The target was a YolD-like family protein from Staphylococcus.

Target sequence: MPEQHEILNQYIKDQDKIDMPLLSDEQLQEINEKVSHKIRHHVIADVSYWKNGYILSIQCYINKVDEFGGTMLITNENGKDSLKIPLSNIISVE

Starting antibody Fv (VH and VL, each numbered sequentially): VH: EVQLVESGGGLVQPGGSLRLSCAASGFTDSIGSMHWVRQAPGKGLEWVGWIDLGDGDTDYADSVKGRFTISADTSKNTAYLQMNSLRAEDTAVYYCARLILLRPYWGQGTLVTVSS VL: DIQMTQSPSSLSASVGDRVTITCRASQDINDLLAWYQQKPGKAPKLLIYSASILHSGVPSRFSGSGSGTDFTLTISSLQPEDFATYYCQQLKTKRWTFGQGTKVEIK

This is the structural model for those sequences.
Amino acid sequence: MPEQHEILNQYIKDQDKIDMPLLSDEQLQEINEKVSHKIRHHVIADVSYWKNGYILSIQCYINKVDEFGGTMLITNENGKDSLKIPLSNIISVE
Amino acid sequence: EVQLVESGGGLVQPGGSLRLSCAASGFTDSIGSMHWVRQAPGKGLEWVGWIDLGDGDTDYADSVKGRFTISADTSKNTAYLQMNSLRAEDTAVYYCARLILLRPYWGQGTLVTVSS
Amino acid sequence: DIQMTQSPSSLSASVGDRVTITCRASQDINDLLAWYQQKPGKAPKLLIYSASILHSGVPSRFSGSGSGTDFTLTISSLQPEDFATYYCQQLKTKRWTFGQGTKVEIK
């Protein structure tokens, strides 16, 4: 969707890059709970994640978590257009 | 808030058995894994085994395979380490550990001493 | 199993010194590496995860770098409370492996 392109344009400048935000233990546990819920009930999620100094957002379905690969697989409703998001870079799941 | 608490450590004779518990609080999911790690006095960290909380799959270090069994009761957010045929070299502080989004969390440890 | 080789095994340094500890994996672990601080009688304390990301509450004088097989923990200005043993750990596989540890002694 064009929303990702517009978000990236806002953060393109190198001087505007940020470090990965620090999350509290409570925030991390909340993300875990929401990820589990989204997978189990197969419902749409709003995922925010850090990439290369910028925060990106995507509306998606969460397909699975690969704890040992360190990624979360997201897709569209039909299980296609997959993307792997590094677990360490996840900021929120709504 | 997020806590792992080991219990059940103590003194046991060689050849004996002991069951350790790892109670998680502040965790509300039943997915992911739980690991056991031990540290002998004055030594480094040694992985003992793990359990997949979702399907119950397990794996063990060669040094304990066949003697130790990991299980979990996900309704109680608790994992167990059943230790049989204990040897003096099993003397260690035993920790449980878990990942939340790749951040490892550890308990405080429980001491197991295997001595005549 | 993935072997983790940590160096040095010990070092002595003065308060204010820059300290560097290295960790080498026997095969590519991407950035799936954690650094721990451990004081006597205590559980390991997480400092760095994903090779370079500082854990919440950890002082900014700690930093991590590297990817693949070669990793570095740096303490930019050693403080008296940093006297401890430091471990690296790979998390690429289910069978976790640890470096042998680096004991940091303050002179």
């Amino acid at each position: 969707m064009p929303e990702q392109h517009e978000i990236l344009n806002q953060y393109i400048k190198d001087q505007d890059k940020i470090d990965m935000p620090l999350l509290s233990d409570e925030q991390l546990q909340e993300i875990n709970e929401k990820v589990s819920h989204k997978i189990r009930h197969h419902v749409i999620a709003d995922v925010s994640y850090w990439k290369n100094g910028y925060i990106l957002s995507i509306q998606c379905y969460i397909n699975k978590v690969d704890e040992f690969g360190g990624t979360m697989l997201i897709t569209n409703e039909n299980g296609k257009d997959s993307l792997k998001i590094p677990l360490s870079n996840i900021i929120s799941v709504e | 808030e997020v806590q792992l608490v080991e219990s059940g450590g103590g003194l046991v004779q060689p050849g004996g058995s002991l069951r350790l518990s790892c109670a998680a609080s502040g965790f509300t999911d039943s997915i992911g894994s739980m690991h056991w790690v031990r540290q002998a006095p004055g030594k480094g960290l040694e992985w003992v085994g793990w359990i997949d909380l979702g399907d119950g799959d397990t794996d063990y270090a060669d040094s304990v395979k066949g003697r130790f069994t990991i299980s979990a009761d996900t309704s109680k957010n608790t994992a167990y380490l059943q230790m049989n045929s204990l040897r003096a070299e099993d003397t260690a502080v035993y920790y449980c550990a878990r990942l939340i989004l790749l951040r490892p969390y550890w308990g405080q440890g429980t001491l197991v001493t295997v001595s005549s | 199993d993935i072997q983790m080789t940590q160096s040095p095994s010990s070092l002595s340094a003065s308060v204010g010194d820059r300290v560097t500890i290295t960790c080498r994996a026997s095969q590519d672990i991407n950035d799936l590496l954690a650094w721990y601080q451990q004081k006597p009688g205590k559980a390991p304390k997480l400092l760095i995860y994903s090779a370079s990301i500082l854990h919440s509450g950890v002082p900014s004088r700690f930093s991590g770098s590297g990817s693949g097989t070669d990793f570095t923990l740096t303490i930019s200005s050693l403080q008296p409370e940093d006297f401890a043993t430091y471990y690296c750990q790979q998390l690429k596989t289910k069978r976790w492996t640890f470096g042998q540890g680096t004991k940091v002694e303050i002179k």

All structures and binding effects described here were computed, and none was measured.

## Round 1: VH 30

Per the model, swapping VH serine 30 to aspartate probably left recognition of the target intact. Ser30, in CDR-H1, had no steady contact. Asp30 hydrogen-bonded to target Ser36, but VH Thr28 lost its bond to target Glu33, perhaps cancelling the benefit. The starting design remained the parent sequence.

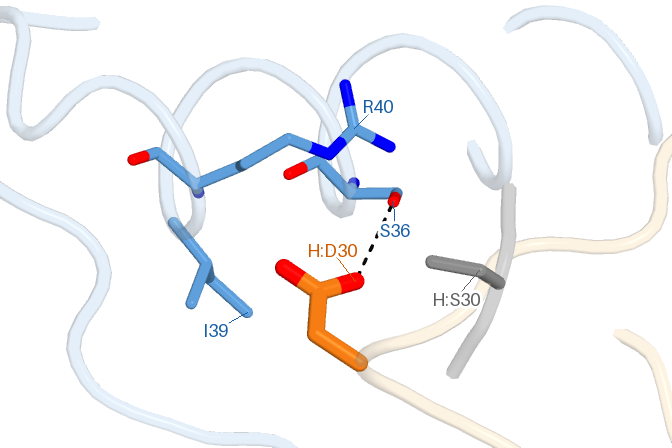
VH serine 30 to aspartate near target Ser36, Ile39 and Arg40, with the old binder overlaid on the new pose (old side chain gray, new orange, target blue). The close-ups each come from a single predicted structure, whose polar contacts are dashed; the description keeps to bonds found in a majority of the models.

## Round 2: VH 31

The VH isoleucine 31 to phenylalanine variant behaved as a greatly improved binder in the prediction. Ile31 had packed only against target Ser36, whereas Phe31 also reached Asn32 and Val35 on the same helix and Val65 on a strand. The ring probably filled a partly hydrophobic patch beyond isoleucine's reach. Nearby, VH Thr28 traded its bond to target Glu33 for packing on Asn32 and Ser36, and VH Ser30 bonded to target Ser36. This became the parent sequence.

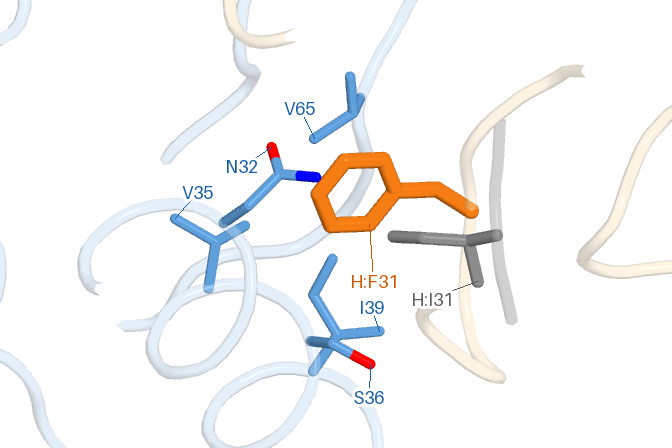
VH isoleucine 31 to phenylalanine, with target Asn32, Val35, Ser36, Ile39 and Val65.

## Round 3: VH 31

The predicted effect of VH phenylalanine 31 to leucine was much weaker binding. No reliable pose emerged, suggesting that a smaller, branched hydrophobe could not replace the ring against the target helix. Phe31 stayed.

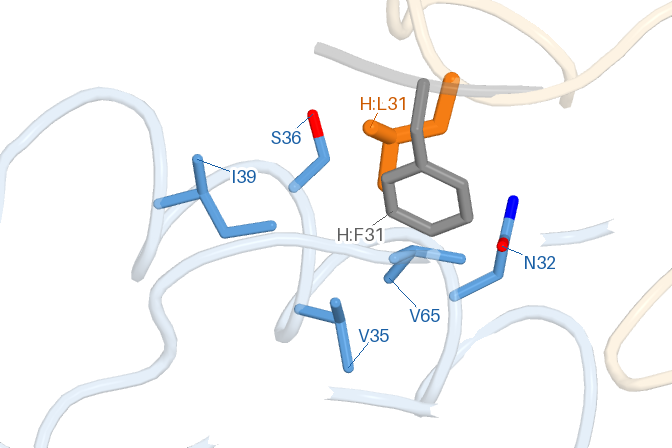
VH phenylalanine 31 to leucine, with target Asn32, Val35, Ser36, Ile39 and Val65.

## Round 4: VH 32

VH glycine 32 to tyrosine was a large predicted loss for binding. Gly32 had only grazed target Glu67, and the variant could not be placed with confidence. CDR-H1 may have needed glycine's small size or backbone freedom, and it was kept.

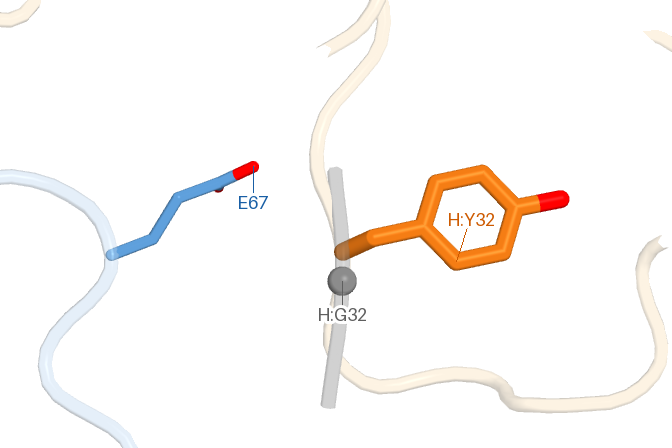
VH glycine 32 to tyrosine, with target Glu67.

## Round 5: VH 99

Per the model, VH leucine 99 to phenylalanine probably impaired recognition. Both side chains packed against target Glu67 from CDR-H3, so the contacts did not explain the decline. Leu99 stayed.

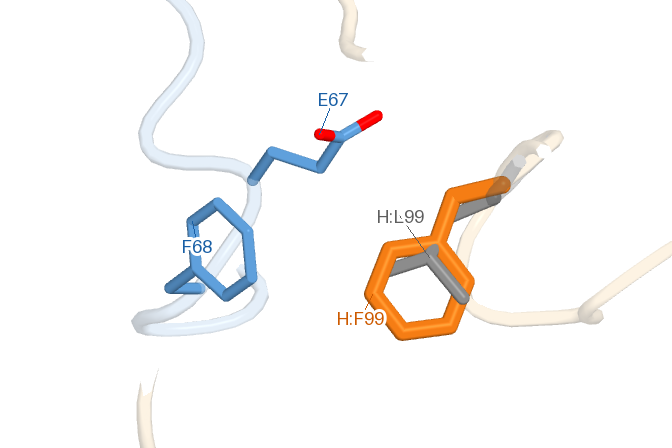
VH leucine 99 to phenylalanine, with target Glu67 and Phe68.

## Round 6: VH 103

The VH arginine 103 to phenylalanine variant was modelled as a badly compromised binder. Arg103, in CDR-H3, had lain against target Leu28, while the variant had no dependable pose. A rigid ring may have been a poor substitute for a flexible chain with a charged tip. The swap was dropped.

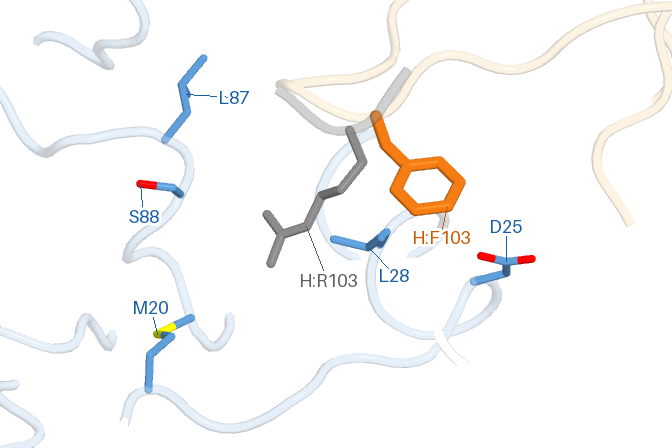
VH arginine 103 to phenylalanine, with target Met20, Asp25, Leu28, Leu87 and Ser88.

## Round 7: VH 31, VH 100 and VL 93

Together, VH phenylalanine 31 to tyrosine, VH isoleucine 100 to threonine and VL threonine 93 to lysine were predicted to make binding much weaker. In the parent sequence, Phe31 held its patch, Ile100 packed against target Leu28, Gln29 and Asn32, and Thr93 brushed target Phe68. The variant's placement was uncertain. Adding hydroxyls at two packing positions may have hurt, but no swap was isolated and none was kept.

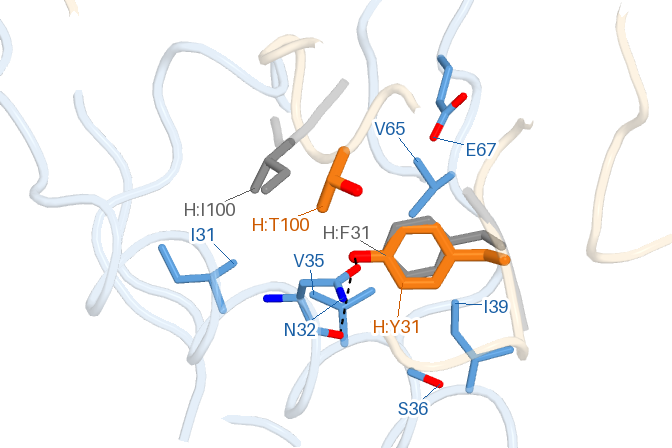
VH phenylalanine 31 to tyrosine and isoleucine 100 to threonine, with target Ile31, Asn32, Val35, Ser36, Ile39, Val65 and Glu67.

## Round 8: VH 31

VH phenylalanine 31 to methionine was a large computed loss. Met31 kept target Ser36 but gave up Asn32, Val35 and Val65, and new packing of VH Thr28 on target Glu33 did not compensate. Like isoleucine, methionine apparently lacked the ring's breadth. Phe31 stayed.

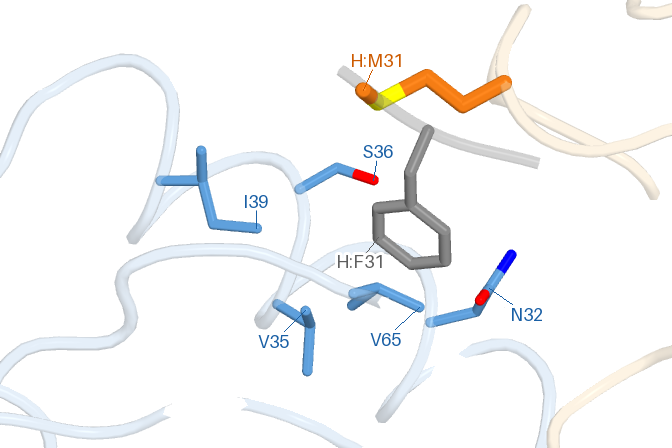
VH phenylalanine 31 to methionine, with target Asn32, Val35, Ser36, Ile39 and Val65.

## Round 9: VH 33

Per the model, VH serine 33 to tyrosine probably impaired recognition severely. Ser33, in CDR-H1, had hydrogen-bonded to target Glu67, and no credible pose remained without it. Tyrosine's hydroxyl presumably sat too far out to serve the same carboxylate. Ser33 was retained.

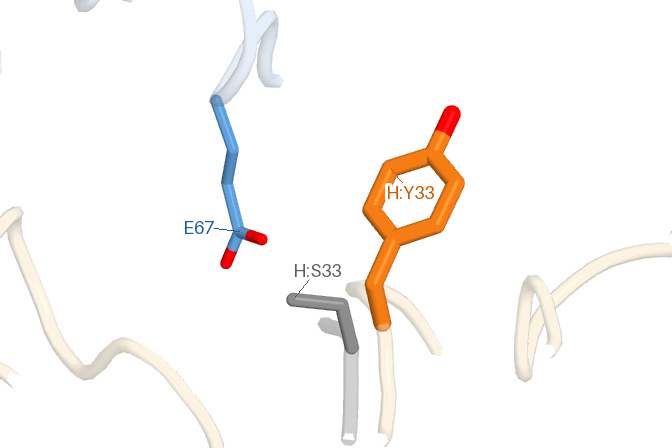
VH serine 33 to tyrosine, with target Glu67.

## Round 10: VH 31, VH 99 and VL 50

The variant combining VH phenylalanine 31 to leucine, VH leucine 99 to serine and VL serine 50 to tyrosine behaved as a far poorer binder in the model. Leu99 had packed on target Glu67 and Ser50 had skimmed target Ser88, but the new pose was unreliable. Leu31 alone had done as much in round 3, so little could be learned about the other swaps. All were dropped.

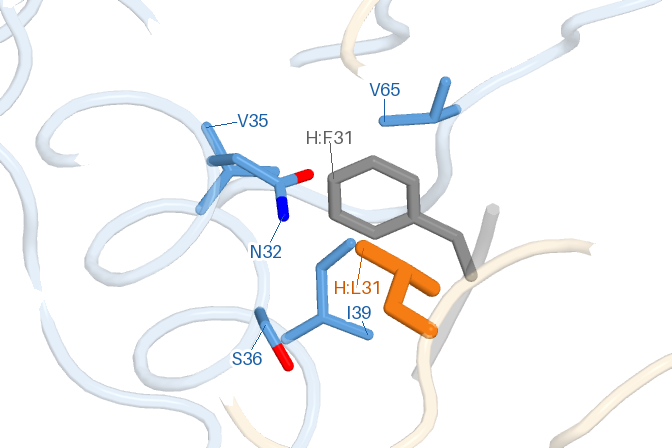
VH phenylalanine 31 to leucine, with target Asn32, Val35, Ser36, Ile39 and Val65.

## Round 11: VL 55

The predicted effect of VL histidine 55 to lysine was stronger binding. His55, in CDR-L2, had no lasting contact, whereas Lys55 formed a salt bridge with target Asp25. Lysine's length and dependable positive charge probably suited this acidic stretch of helix. This became the parent sequence.

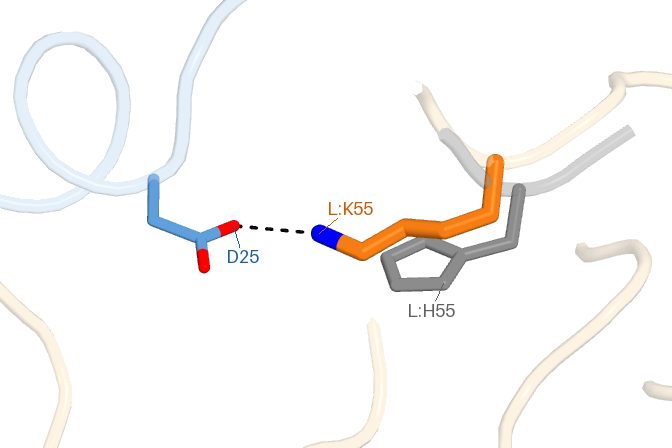
VL histidine 55 to lysine, with target Asp25.

## Round 12: VH 99, 101 and 102

Swapping VH leucine 99 to phenylalanine, leucine 101 to methionine and leucine 102 to tryptophan was a large predicted loss. These CDR-H3 leucines had packed on the target: Leu99 on Glu67, Leu101 on Leu28, Ile31 and Leu87, and Leu102 on Gly70 and Leu87. The variant gave no trustworthy pose. Crowding was plausible, though only Phe99 had been tested alone. The leucines stayed.

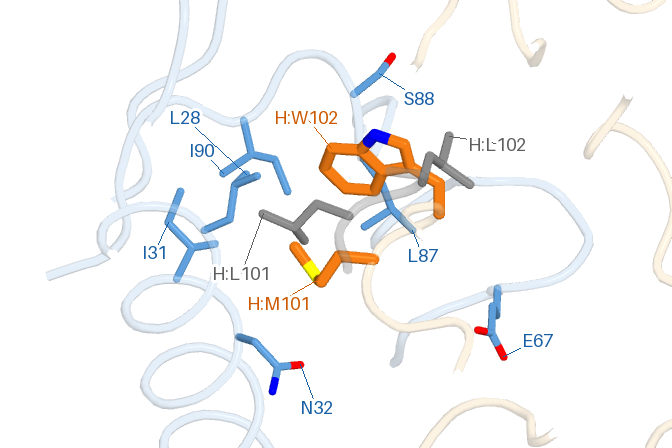
VH leucine 101 to methionine and leucine 102 to tryptophan, with target Leu28, Ile31, Asn32, Glu67, Leu87, Ser88 and Ile90.

## Round 13: VH 31, VH 102 and VL 93

Per the model, VH phenylalanine 31 to methionine, VH leucine 102 to phenylalanine and VL threonine 93 to isoleucine together probably impaired recognition greatly. Met31 again touched only target Ser36, Phe102 kept target Gly70 but lost Leu87, and Ile93 lost the faint contact with target Phe68. VH Asp29 also lost a salt bridge to target Arg40, while gaining a bond to Asn32. Given round 8, Met31 could have accounted for the decline. Nothing was carried forward.

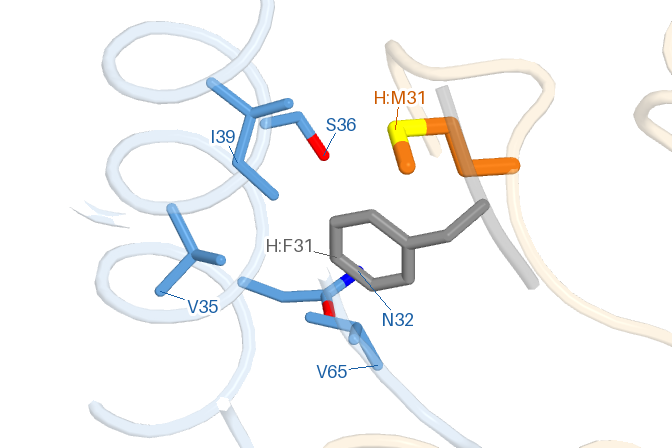
VH phenylalanine 31 to methionine, with target Asn32, Val35, Ser36, Ile39 and Val65.

## Round 14: VL 91

The VL leucine 91 to glycine variant was modelled as about equivalent to the parent sequence. Neither residue at this CDR-L3 position made steady contact with the target, which probably explained the tolerance. Leu91 stayed.

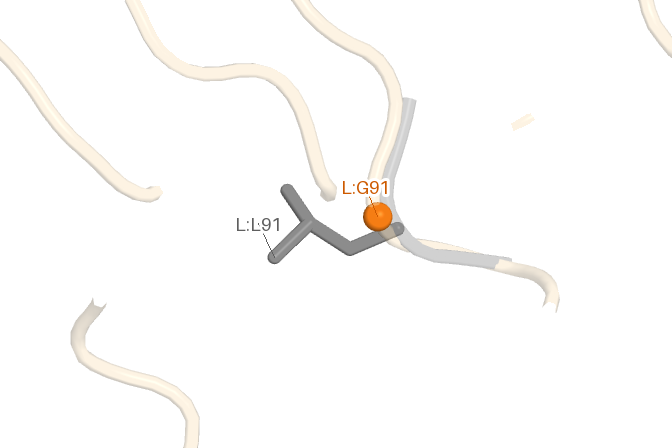
VL leucine 91 to glycine, with no target residue near enough to draw.

## Round 15: VH 102, VL 53 and VL 94

Together, VH leucine 102 to valine, VL isoleucine 53 to leucine and VL lysine 94 to serine were predicted to give stronger binding. Val102 kept target Gly70 and Leu87 and added Ser88. The light contact at VL 53 moved from target Leu22 to Ser88, and Ser94 packed on target Phe68 as lysine had. Backbone hydrogen bonds also appeared from VH Glu1 to target Glu26 and from VH Ser30 to target Ser36. Smaller side chains may have let the Fv settle closer, but no single swap could be credited. All three entered the parent sequence.

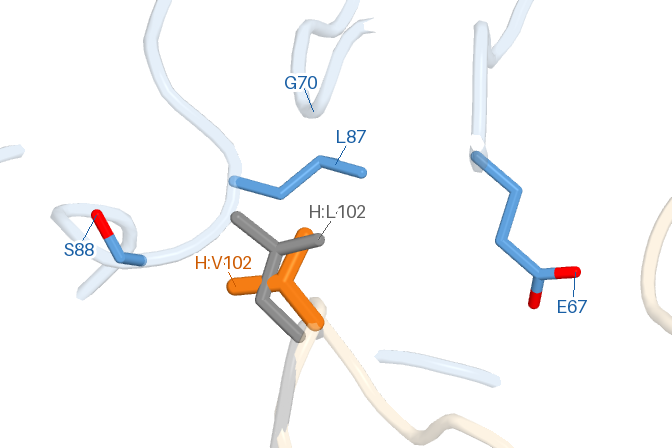
VH leucine 102 to valine, with target Glu67, Gly70, Leu87 and Ser88.

## Round 16: VH 28

VH threonine 28 to methionine was a predicted loss for binding. Thr28 had packed against target Asn32 and Ser36, while Met28 found no steady partner. VH Phe27 gained packing on target Glu33, but VH Ser25 and Ser30 lost backbone bonds to target Gln29 and Ser36, and the salt bridge from VH Asp29 to target Arg40 disappeared. Compact threonine probably helped seat CDR-H1 along the helix, and it was kept.

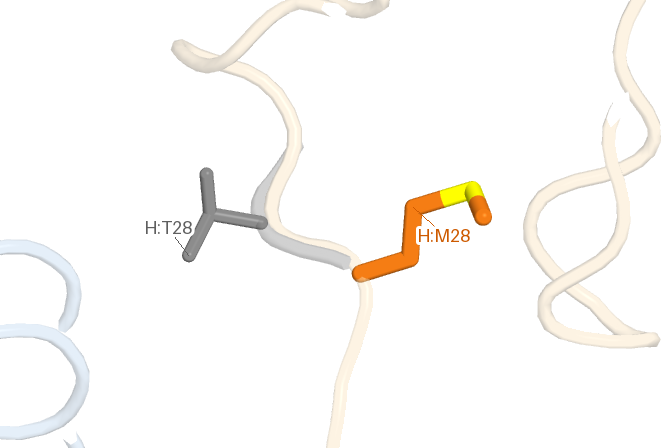
VH threonine 28 to methionine, with the old binder overlaid on the new pose and no target residue near enough to draw.

## Round 17: VH 99

Per the model, VH leucine 99 to tyrosine probably impaired recognition severely. Leu99 had rested on target Glu67, and the variant could not be positioned reliably. Together with round 5, this suggested a poor fit for aromatic rings here. Leu99 stayed.

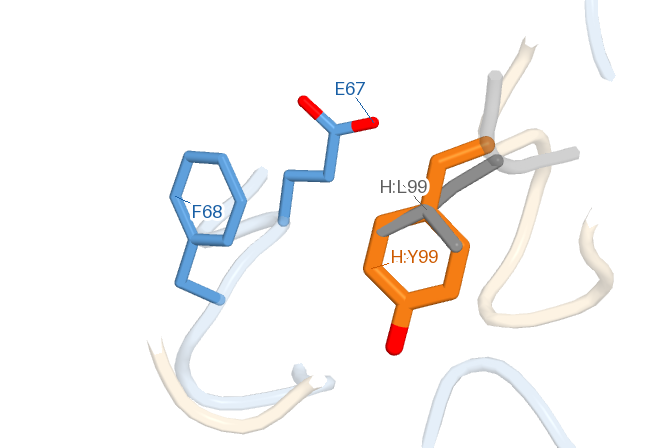
VH leucine 99 to tyrosine, with target Glu67 and Phe68.

## What the predictions favored

The best design came from round 15 and carried VH Phe31 and Val102 with VL Leu53, Lys55 and Ser94. It was predicted to bind far better than the start, with a confidently modelled interface.

Final sequence: VH: EVQLVESGGGLVQPGGSLRLSCAASGFTDSFGSMHWVRQAPGKGLEWVGWIDLGDGDTDYADSVKGRFTISADTSKNTAYLQMNSLRAEDTAVYYCARLILVRPYWGQGTLVTVSS VL: DIQMTQSPSSLSASVGDRVTITCRASQDINDLLAWYQQKPGKAPKLLIYSASLLKSGVPSRFSGSGSGTDFTLTISSLQPEDFATYYCQQLKTSRWTFGQGTKVEIK

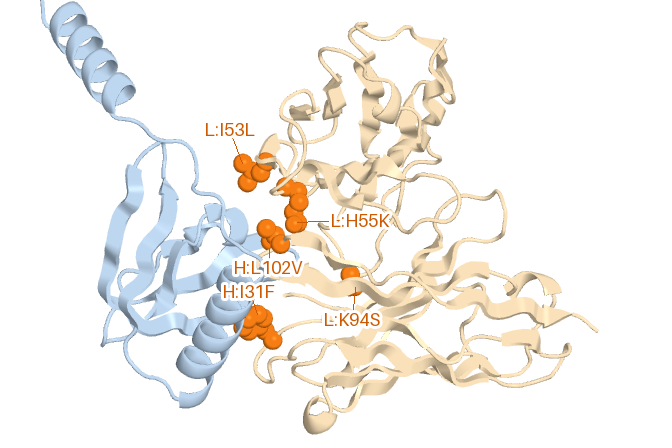
The final complex, with the target pale blue, the binder pale orange and side chains that differ from the start as orange spheres.

Above all, the predictions favored phenylalanine at VH 31, spanning target Asn32, Val35, Ser36, Ile39 and Val65, with compact Thr28 alongside. In CDR-H3 they favored aliphatic side chains: Leu99 on target Glu67, and Ile100, Leu101 and Val102 across the surface around target Leu28, Ile31 and Leu87, flanked by Arg103. The target's acidic residues suited a positive charge at VL 55, for Asp25, and a short hydrogen-bond donor at VH 33, for Glu67.

They disfavored isoleucine, leucine or methionine at VH 31, methionine at VH 28, and the aromatic swaps tried at VH 32, 33, 99 and 103. Large rings at VH 102 were also suspect, though tested only in combination.